# Editing a nanobody against a Por secretion sorting domain

The target is a Por secretion system C-terminal sorting domain-containing protein from Neolewinella agarilytica: MVNINFTAEASGEAVLSLTDMMGRTISQRSLQVTEGLQTQTVDLSNTASGAYLLRVNVDGRQMVKRIVRQ

The starting binder is a nanobody, numbered sequentially along its chain: QVQLVESGGGVVQTGDSLMLSCTVSGHTSGIGANGWFRQTPRKQREFVAAIFVVDDTAIYGNSVKGRFTVSRDNAKNMVYLRMNSLKPEDTAVYFCAVDLDKEWVFEEAEYWDYWGQGTQVTVSS

Predicted starting complex, target first:
């Protein structure tokens, strides 16, 4: 379980996509967010150790975070 | 303050390779990521690539994935963009940039903190 914080600049839909370093989609989910700080949990319990990329698409923005599973 | 100077631009043929360099100086300890953007006339800057300083993990825009490689030489304070299999569509001014955010890389240019002056790359048919 990994906690993720990001800021939404308006209410709307956020799409969270987790991929491995080969580009394979591990999970993808949508949620409704409100303006302000958002806290979400990403479940890595069924993944191998290593680096993953979390992409968050919200407010017409795309942001990417590197997540390491120990 | 962070200063950025690009070099290595020029005119090449379709299918050629080219390496761009960016010298990063100043207060570099706060950098979270280095990146490359490109811009054609009448368009906003397009995200090309970024590299996380913590472990050199790289991310790429869809139009260049598989053809371009971003890398760093930390000892020299240099960031590189190796461009292979160049196409006329790659013609643009290329900018290196710095993002101080240590957690997130944004693909939108307005979230990046420091910018170089740009170097022209022109790919002939």
């Amino acid at each position: 379980m990994v906690n993720i914080n990001f800021t939404a600049e308006a209410s709307g839909e956020a799409v969270l996509s987790l991929t491995d370093m080969m580009g394979r989609t591990i999970s993808q989910r949508s949620l409704q967010v409100t303006e302000g700080l958002q806290t979400q949990t990403v479940d890595l319990s069924n993944t191998a150790s290593g680096a993953y990329l979390l992409r968050v698409n919200v407010d017409g923005r795309q942001m990417v975070k590197r997540i390491v599973r120990q | 303050q962070v200063q950025l100077v690009e070099s290595g631009g020029g005119v090449v043929q379709t299918g050629d390779s080219l390496m761009l360099s960016c010298t990063v100086s100043g207060h570099t300890s706060g950098i979270g990521a280095n990146g490359w953007f490109r811009q054609t006339p009448r368009k906003q800057r397009e995200f090309v690539a970024a590299i996380f300083v913590v472990d050199d993990t790289a991310i790429y825009g869809n139009s260049v994935k598989g053809r371009f490689t971003v890398s760093r030489d930390n000892a020299k304070n240099m960031v590189y963009l190796r461009m292979n299999s160049l196409k006329p569509e790659d013609t643009a001014v290329y900018f290196c940039a710095v993002d101080l955010d240590k957690e997130w890389v944004f693909e939108e240019a307005e979230y990046w903190d420091y910018w170089g002056q740009g170097t022209q790359v022109t790919v002939s048919s």

The site is mostly strand, with positively charged R61, K65 and R66 alongside hydrophobic L53, M63 and V64. The binder's CDR3 loop pairs with the backbone of target Q62 and V64, while CDR2 lies against R66 and its neighbours. No binding measurements enter this account; every structure and effect is a prediction. Each variant is compared with the parent, the best design so far.

## D55→Y and E108→K

A quick check on D55→Y with E108→K: gain, loss or wash? A predicted loss. In CDR2, Y55 still touches target R66 but cannot keep aspartate's salt bridge. In CDR3, K108 stays against target R61, without the hydrogen bond E108 makes to the Q62 backbone. Removing acids beside arginines is plausibly costly, though either edit could be responsible.

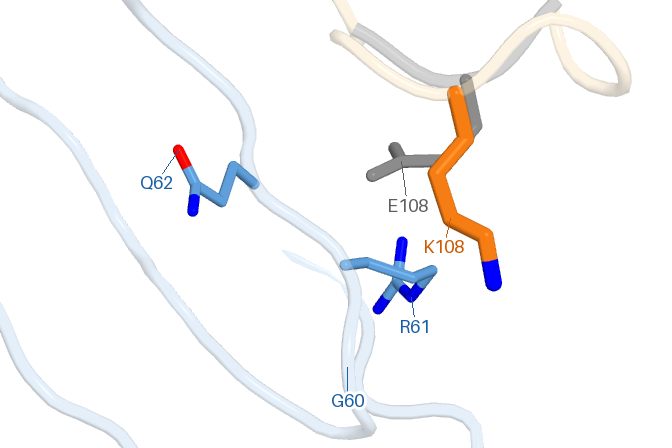
E108→K near target G60, R61 and Q62, with the old side chain gray, the new one orange and target residues blue. Each close-up shows one of several predicted models, with close polar atoms joined by dashes; some don't hold up in repeat predictions, and the text doesn't count them.

## V105→W and F106→Q

Following V105→W and F106→Q, how does the binder compare with the parent? It is predicted to bind far worse. In the parent, V105 pairs with the backbone of target V64 and F106 rests on M63. With a bulky ring and a polar amide in their places, the binder has no reliable modelled position, leaving no new contacts to interpret.

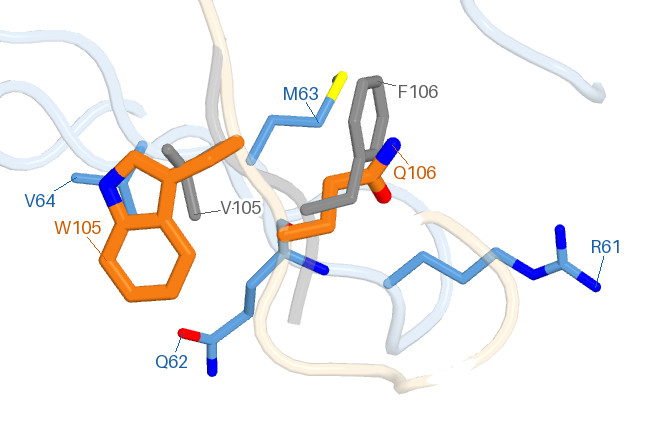
V105→W and F106→Q beside target R61, Q62, M63 and V64.

## V54→F and E107→D

Is the V54→F, E107→D variant likely to gain or lose affinity? Likely to lose a great deal. V54 only grazes target R66, whereas E107 holds Q62 through both backbone and side chain. Enlarging the first and shortening the second leaves the docking uncertain, and the two effects cannot be separated.

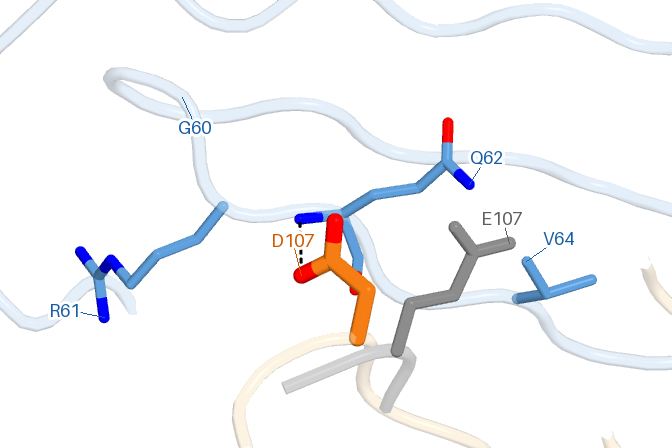
E107→D near target G60, R61, Q62 and V64.

## V105→A

Does V105→A gain or lose affinity? It loses heavily in the prediction, and no convincing complex emerges. Alanine could in principle make the same backbone bond to target V64, so the contacts do not explain this. Perhaps valine, whose branched side chain favors strand geometry, holds CDR3 in shape for pairing.

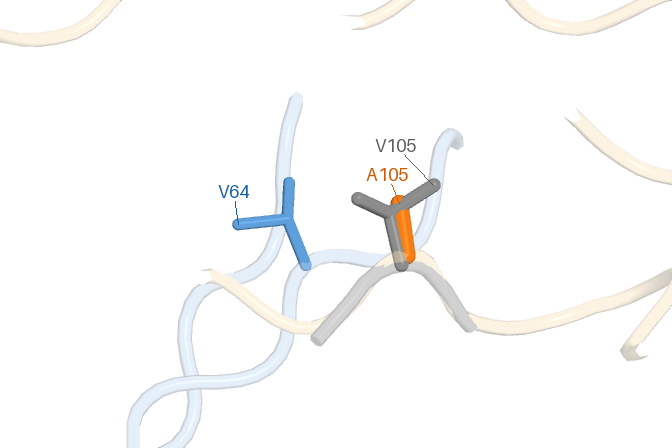
V105→A opposite target V64.

## F52→I, F106→Y and Y111→L

Gain, loss or wash for F52→I, F106→Y and Y111→L together? A computed loss. F52 lies against target K65 and R66, but the smaller I52 makes no lasting contact. Y106 keeps its place on M63, while L111 still touches R61 but lacks tyrosine's hydrogen bond to E9. Either missing contact could contribute.

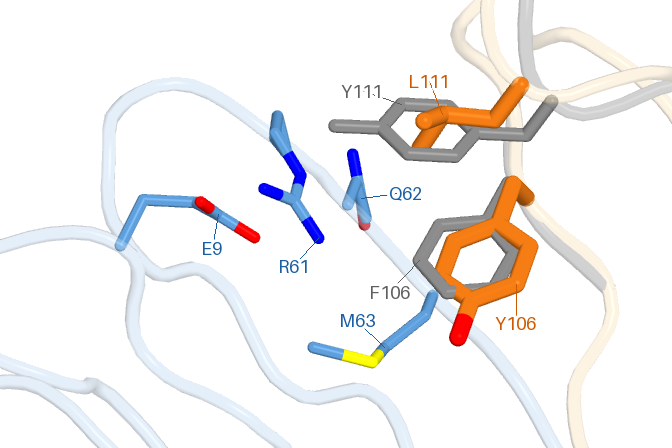
F106→Y and Y111→L with target E9, R61, Q62 and M63.

## D55→V

After D55→V, how does binding compare with the parent's? It is predicted to be weaker. Valine touches target R66 without a salt bridge, and binder I59 loses contact with L53. A new hydrogen bond from binder T57 to R66 evidently falls short of compensating. This single edit suggests that the charge at 55 matters.

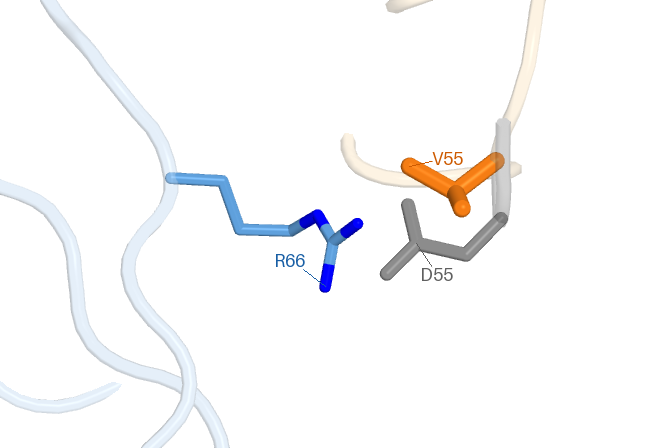
D55→V beside target R66.

## E107→L

Should we expect E107→L to raise or lower affinity? It is expected to raise it. Leucine keeps the backbone pairing and packing with target Q62, giving up the side-chain hydrogen bond. Binder I59 also loses L53, and Y111 its bond to E9, so the contacts do not account for the gain. Leucine may simply be easier than a charged group to shield from water. This variant becomes the parent.

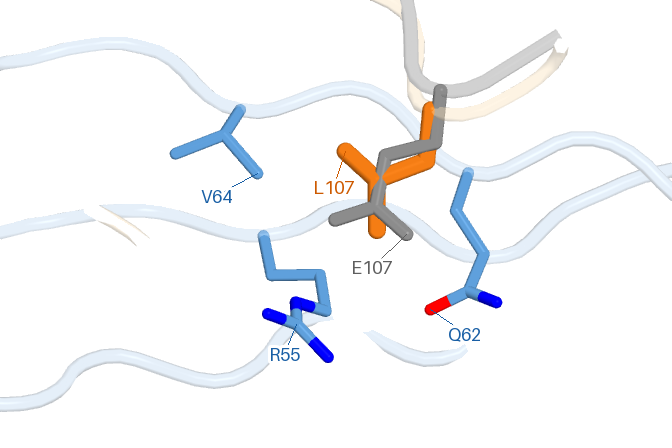
E107→L near target R55, Q62 and V64.

## V105→L and F106→D

Does V105→L with F106→D gain or lose affinity? It loses, by prediction. L105 preserves the backbone bond to target V64. D106 trades phenylalanine's packing on R61 and M63 for a salt bridge to R61, and binder E108 loses its bond to the Q62 backbone. The new charge pair may not repay the lost packing, or replacing valine may be the cost.

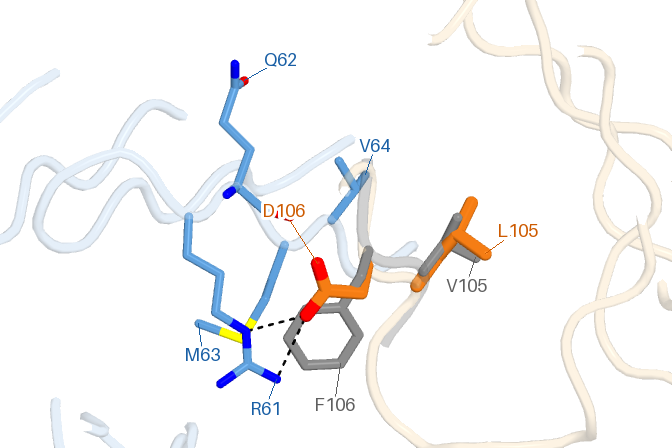
V105→L and F106→D against target R61, Q62, M63 and V64.

## D55→Q

What about D55→Q: gain, loss or wash? A modelled loss, with the binder sitting differently on the target. Neutral Q55 leaves R66, hydrogen-bonds to S49 and the R69 backbone, and touches Q70. The salt bridge may therefore help fix the binder's orientation.

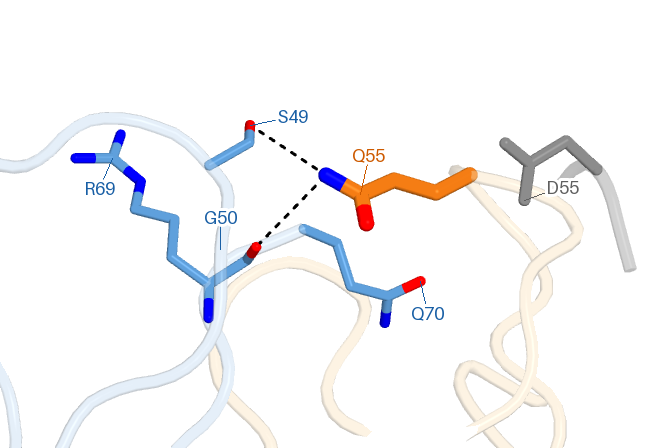
D55→Q with target S49, G50, R69 and Q70, the old binder laid onto the new pose.

## F52→W and Y111→K

With F52→W and Y111→K, how does the binder compare? It is predicted to bind better. In this parent F52 touches only target R66; the broader W52 spans L53, V64, K65 and R66, and binder I59 regains L53. K111 exchanges tyrosine's packing on R61 for a salt bridge with E9. Both edits look chemically suitable, though neither is tested alone, and both carry forward.

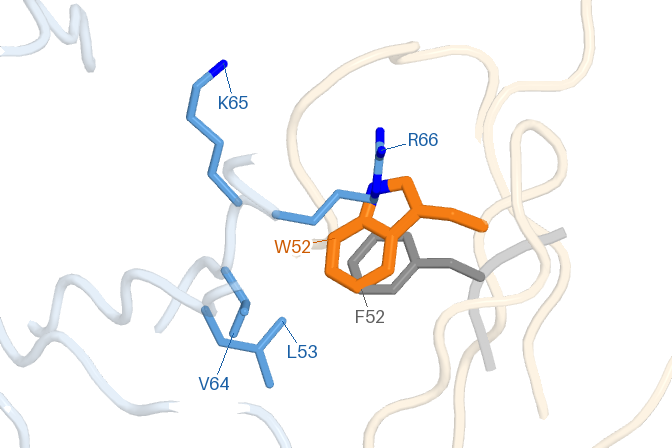
F52→W against target L53, V64, K65 and R66.

## W52→L and K111→H

Is the W52→L, K111→H variant likely to gain or lose affinity? Likely to lose. L52 reaches only target R66, and binder I59 again parts from L53. Histidine, usually neutral, makes a hydrogen bond to E9 in place of the salt bridge, while binder E110 now sits near that same acid. Reduced packing and poorer charge matching may both count.

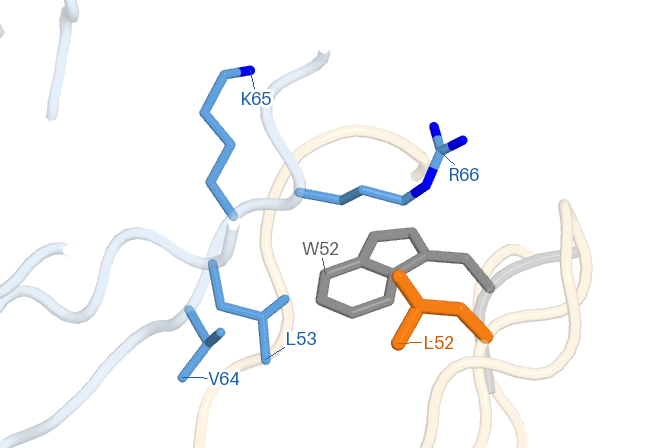
W52→L near target L53, V64, K65 and R66.

## T57→F, E103→Q and V105→M

Do T57→F, E103→Q and V105→M together gain or lose affinity? The predicted loss is large. F57 keeps target R66 but swaps M21 for L53. Q103 gives up the salt bridge with K65 and scarcely meets the target. M105 retains the backbone bond to V64. The missing charge pair and the replaced valine are both suspects.

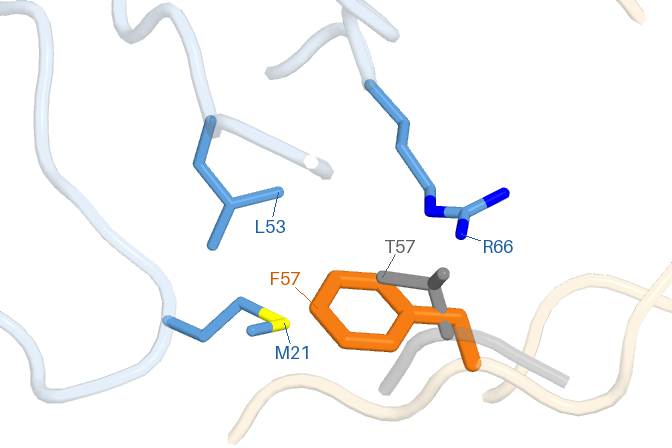
T57→F among target M21, L53 and R66.

## V54→I

A quick check on V54→I: gain, loss or wash? A predicted wash. Isoleucine, like valine, only brushes target R66, so the extra carbon seems to find nothing useful. The parent stays.

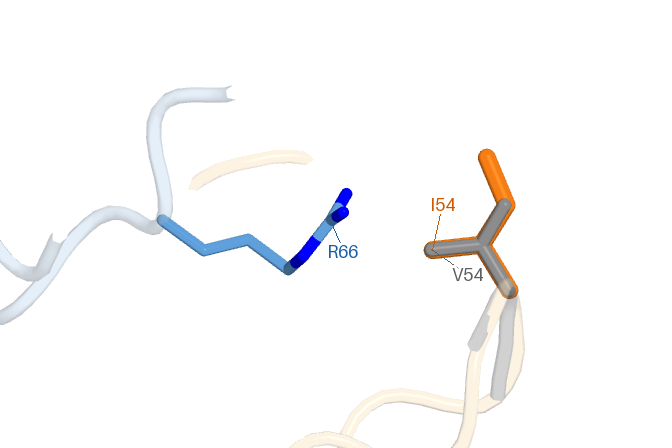
V54→I near target R66.

## L107→K

Following L107→K, how does binding compare with the parent's? It is computed to be far weaker. The backbone pairing and packing with target Q62 survive, but lysine brings a positive charge close to R55, and binder K111 now lies near R61. Repulsion on this basic face is the likely reason.

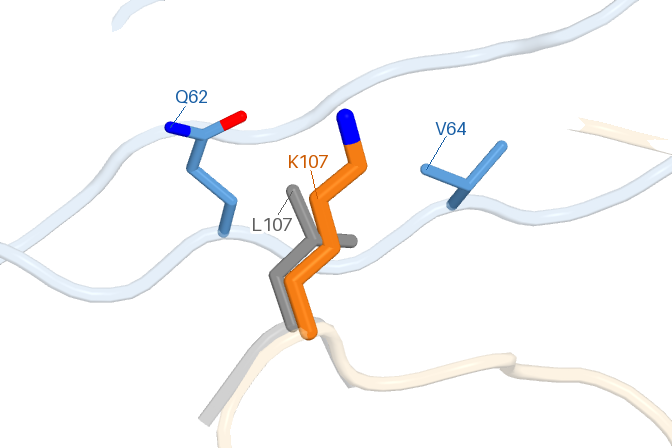
L107→K beside target Q62 and V64.

## W52→Y and V105→F

Should W52→Y with V105→F raise or lower affinity? It is expected to lower it sharply, and the binder cannot be placed with confidence. Tyrosine offers less surface than tryptophan for the patch around target L53 and V64. Yet every replacement of V105 has accompanied a loss, so we cannot single out position 52.

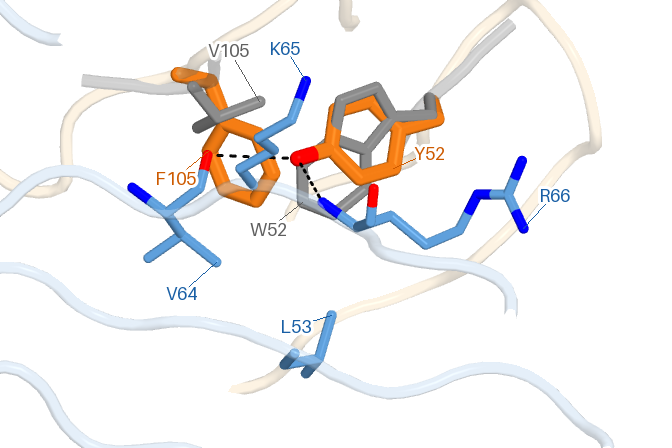
W52→Y and V105→F with target L53, V64, K65 and R66.

## V54→E, T57→I and D99→L

Do V54→E, T57→I and D99→L together gain or lose affinity? They gain, in the prediction. Where valine hardly reaches target R66, E54 forms a salt bridge, and the backbone of binder K102 adds a hydrogen bond to R66. I57 keeps threonine's contacts with M21 and R66 using a more hydrophobic side chain. Position 99, in CDR3, has no persistent target contact before or after. The salt bridge is an appealing explanation, but it is not isolated. All three edits are kept.

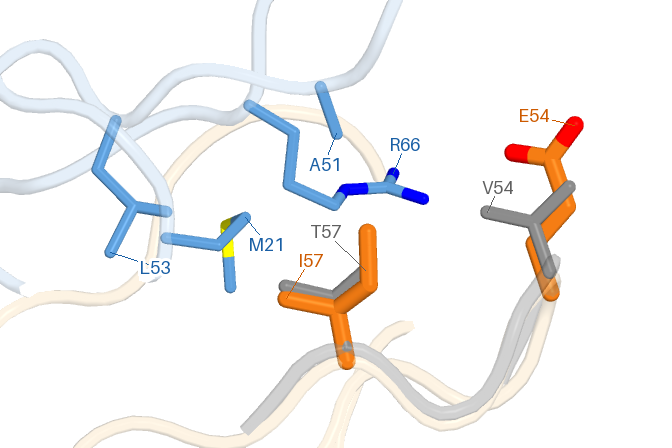
T57→I and V54→E with target M21, A51, L53 and R66.

## What this target wants

That last variant is the best overall, predicted to bind far better than the start through a confidently modelled interface. It carries F52→W, V54→E, T57→I, D99→L, E107→L and Y111→K: QVQLVESGGGVVQTGDSLMLSCTVSGHTSGIGANGWFRQTPRKQREFVAAIWVEDDIAIYGNSVKGRFTVSRDNAKNMVYLRMNSLKPEDTAVYFCAVLLDKEWVFLEAEKWDYWGQGTQVTVSS

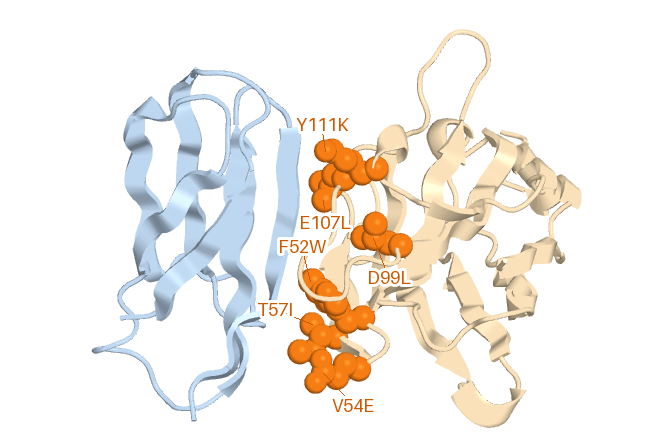
The whole final complex, with the target pale blue, the binder pale orange and side chains that differ from the start as orange spheres.

The predictions favor a CDR3 that pairs with the backbone of target Q62 and V64, with valine at binder 105 and leucine at 107. Binder F106 rests on M63, and W104, never edited, covers a hydrophobic patch including I4, F6, V56 and M63. In CDR2, the favored design has a broad tryptophan at 52, with I57 and I59 packing against target M21, L53 and V64.

Around this core, the predictions favor complementary charges: binder E54 and D55 at target R66, E103 at K65, E108 and E110 near R61, and K111 at E9. The clearest things to avoid, each shown by a single edit, are neutralizing D55, shrinking V105 to alanine and putting a positive charge at 107. Larger residues at 105 and smaller ones at 52 also look unfavorable, though they appear only alongside other edits.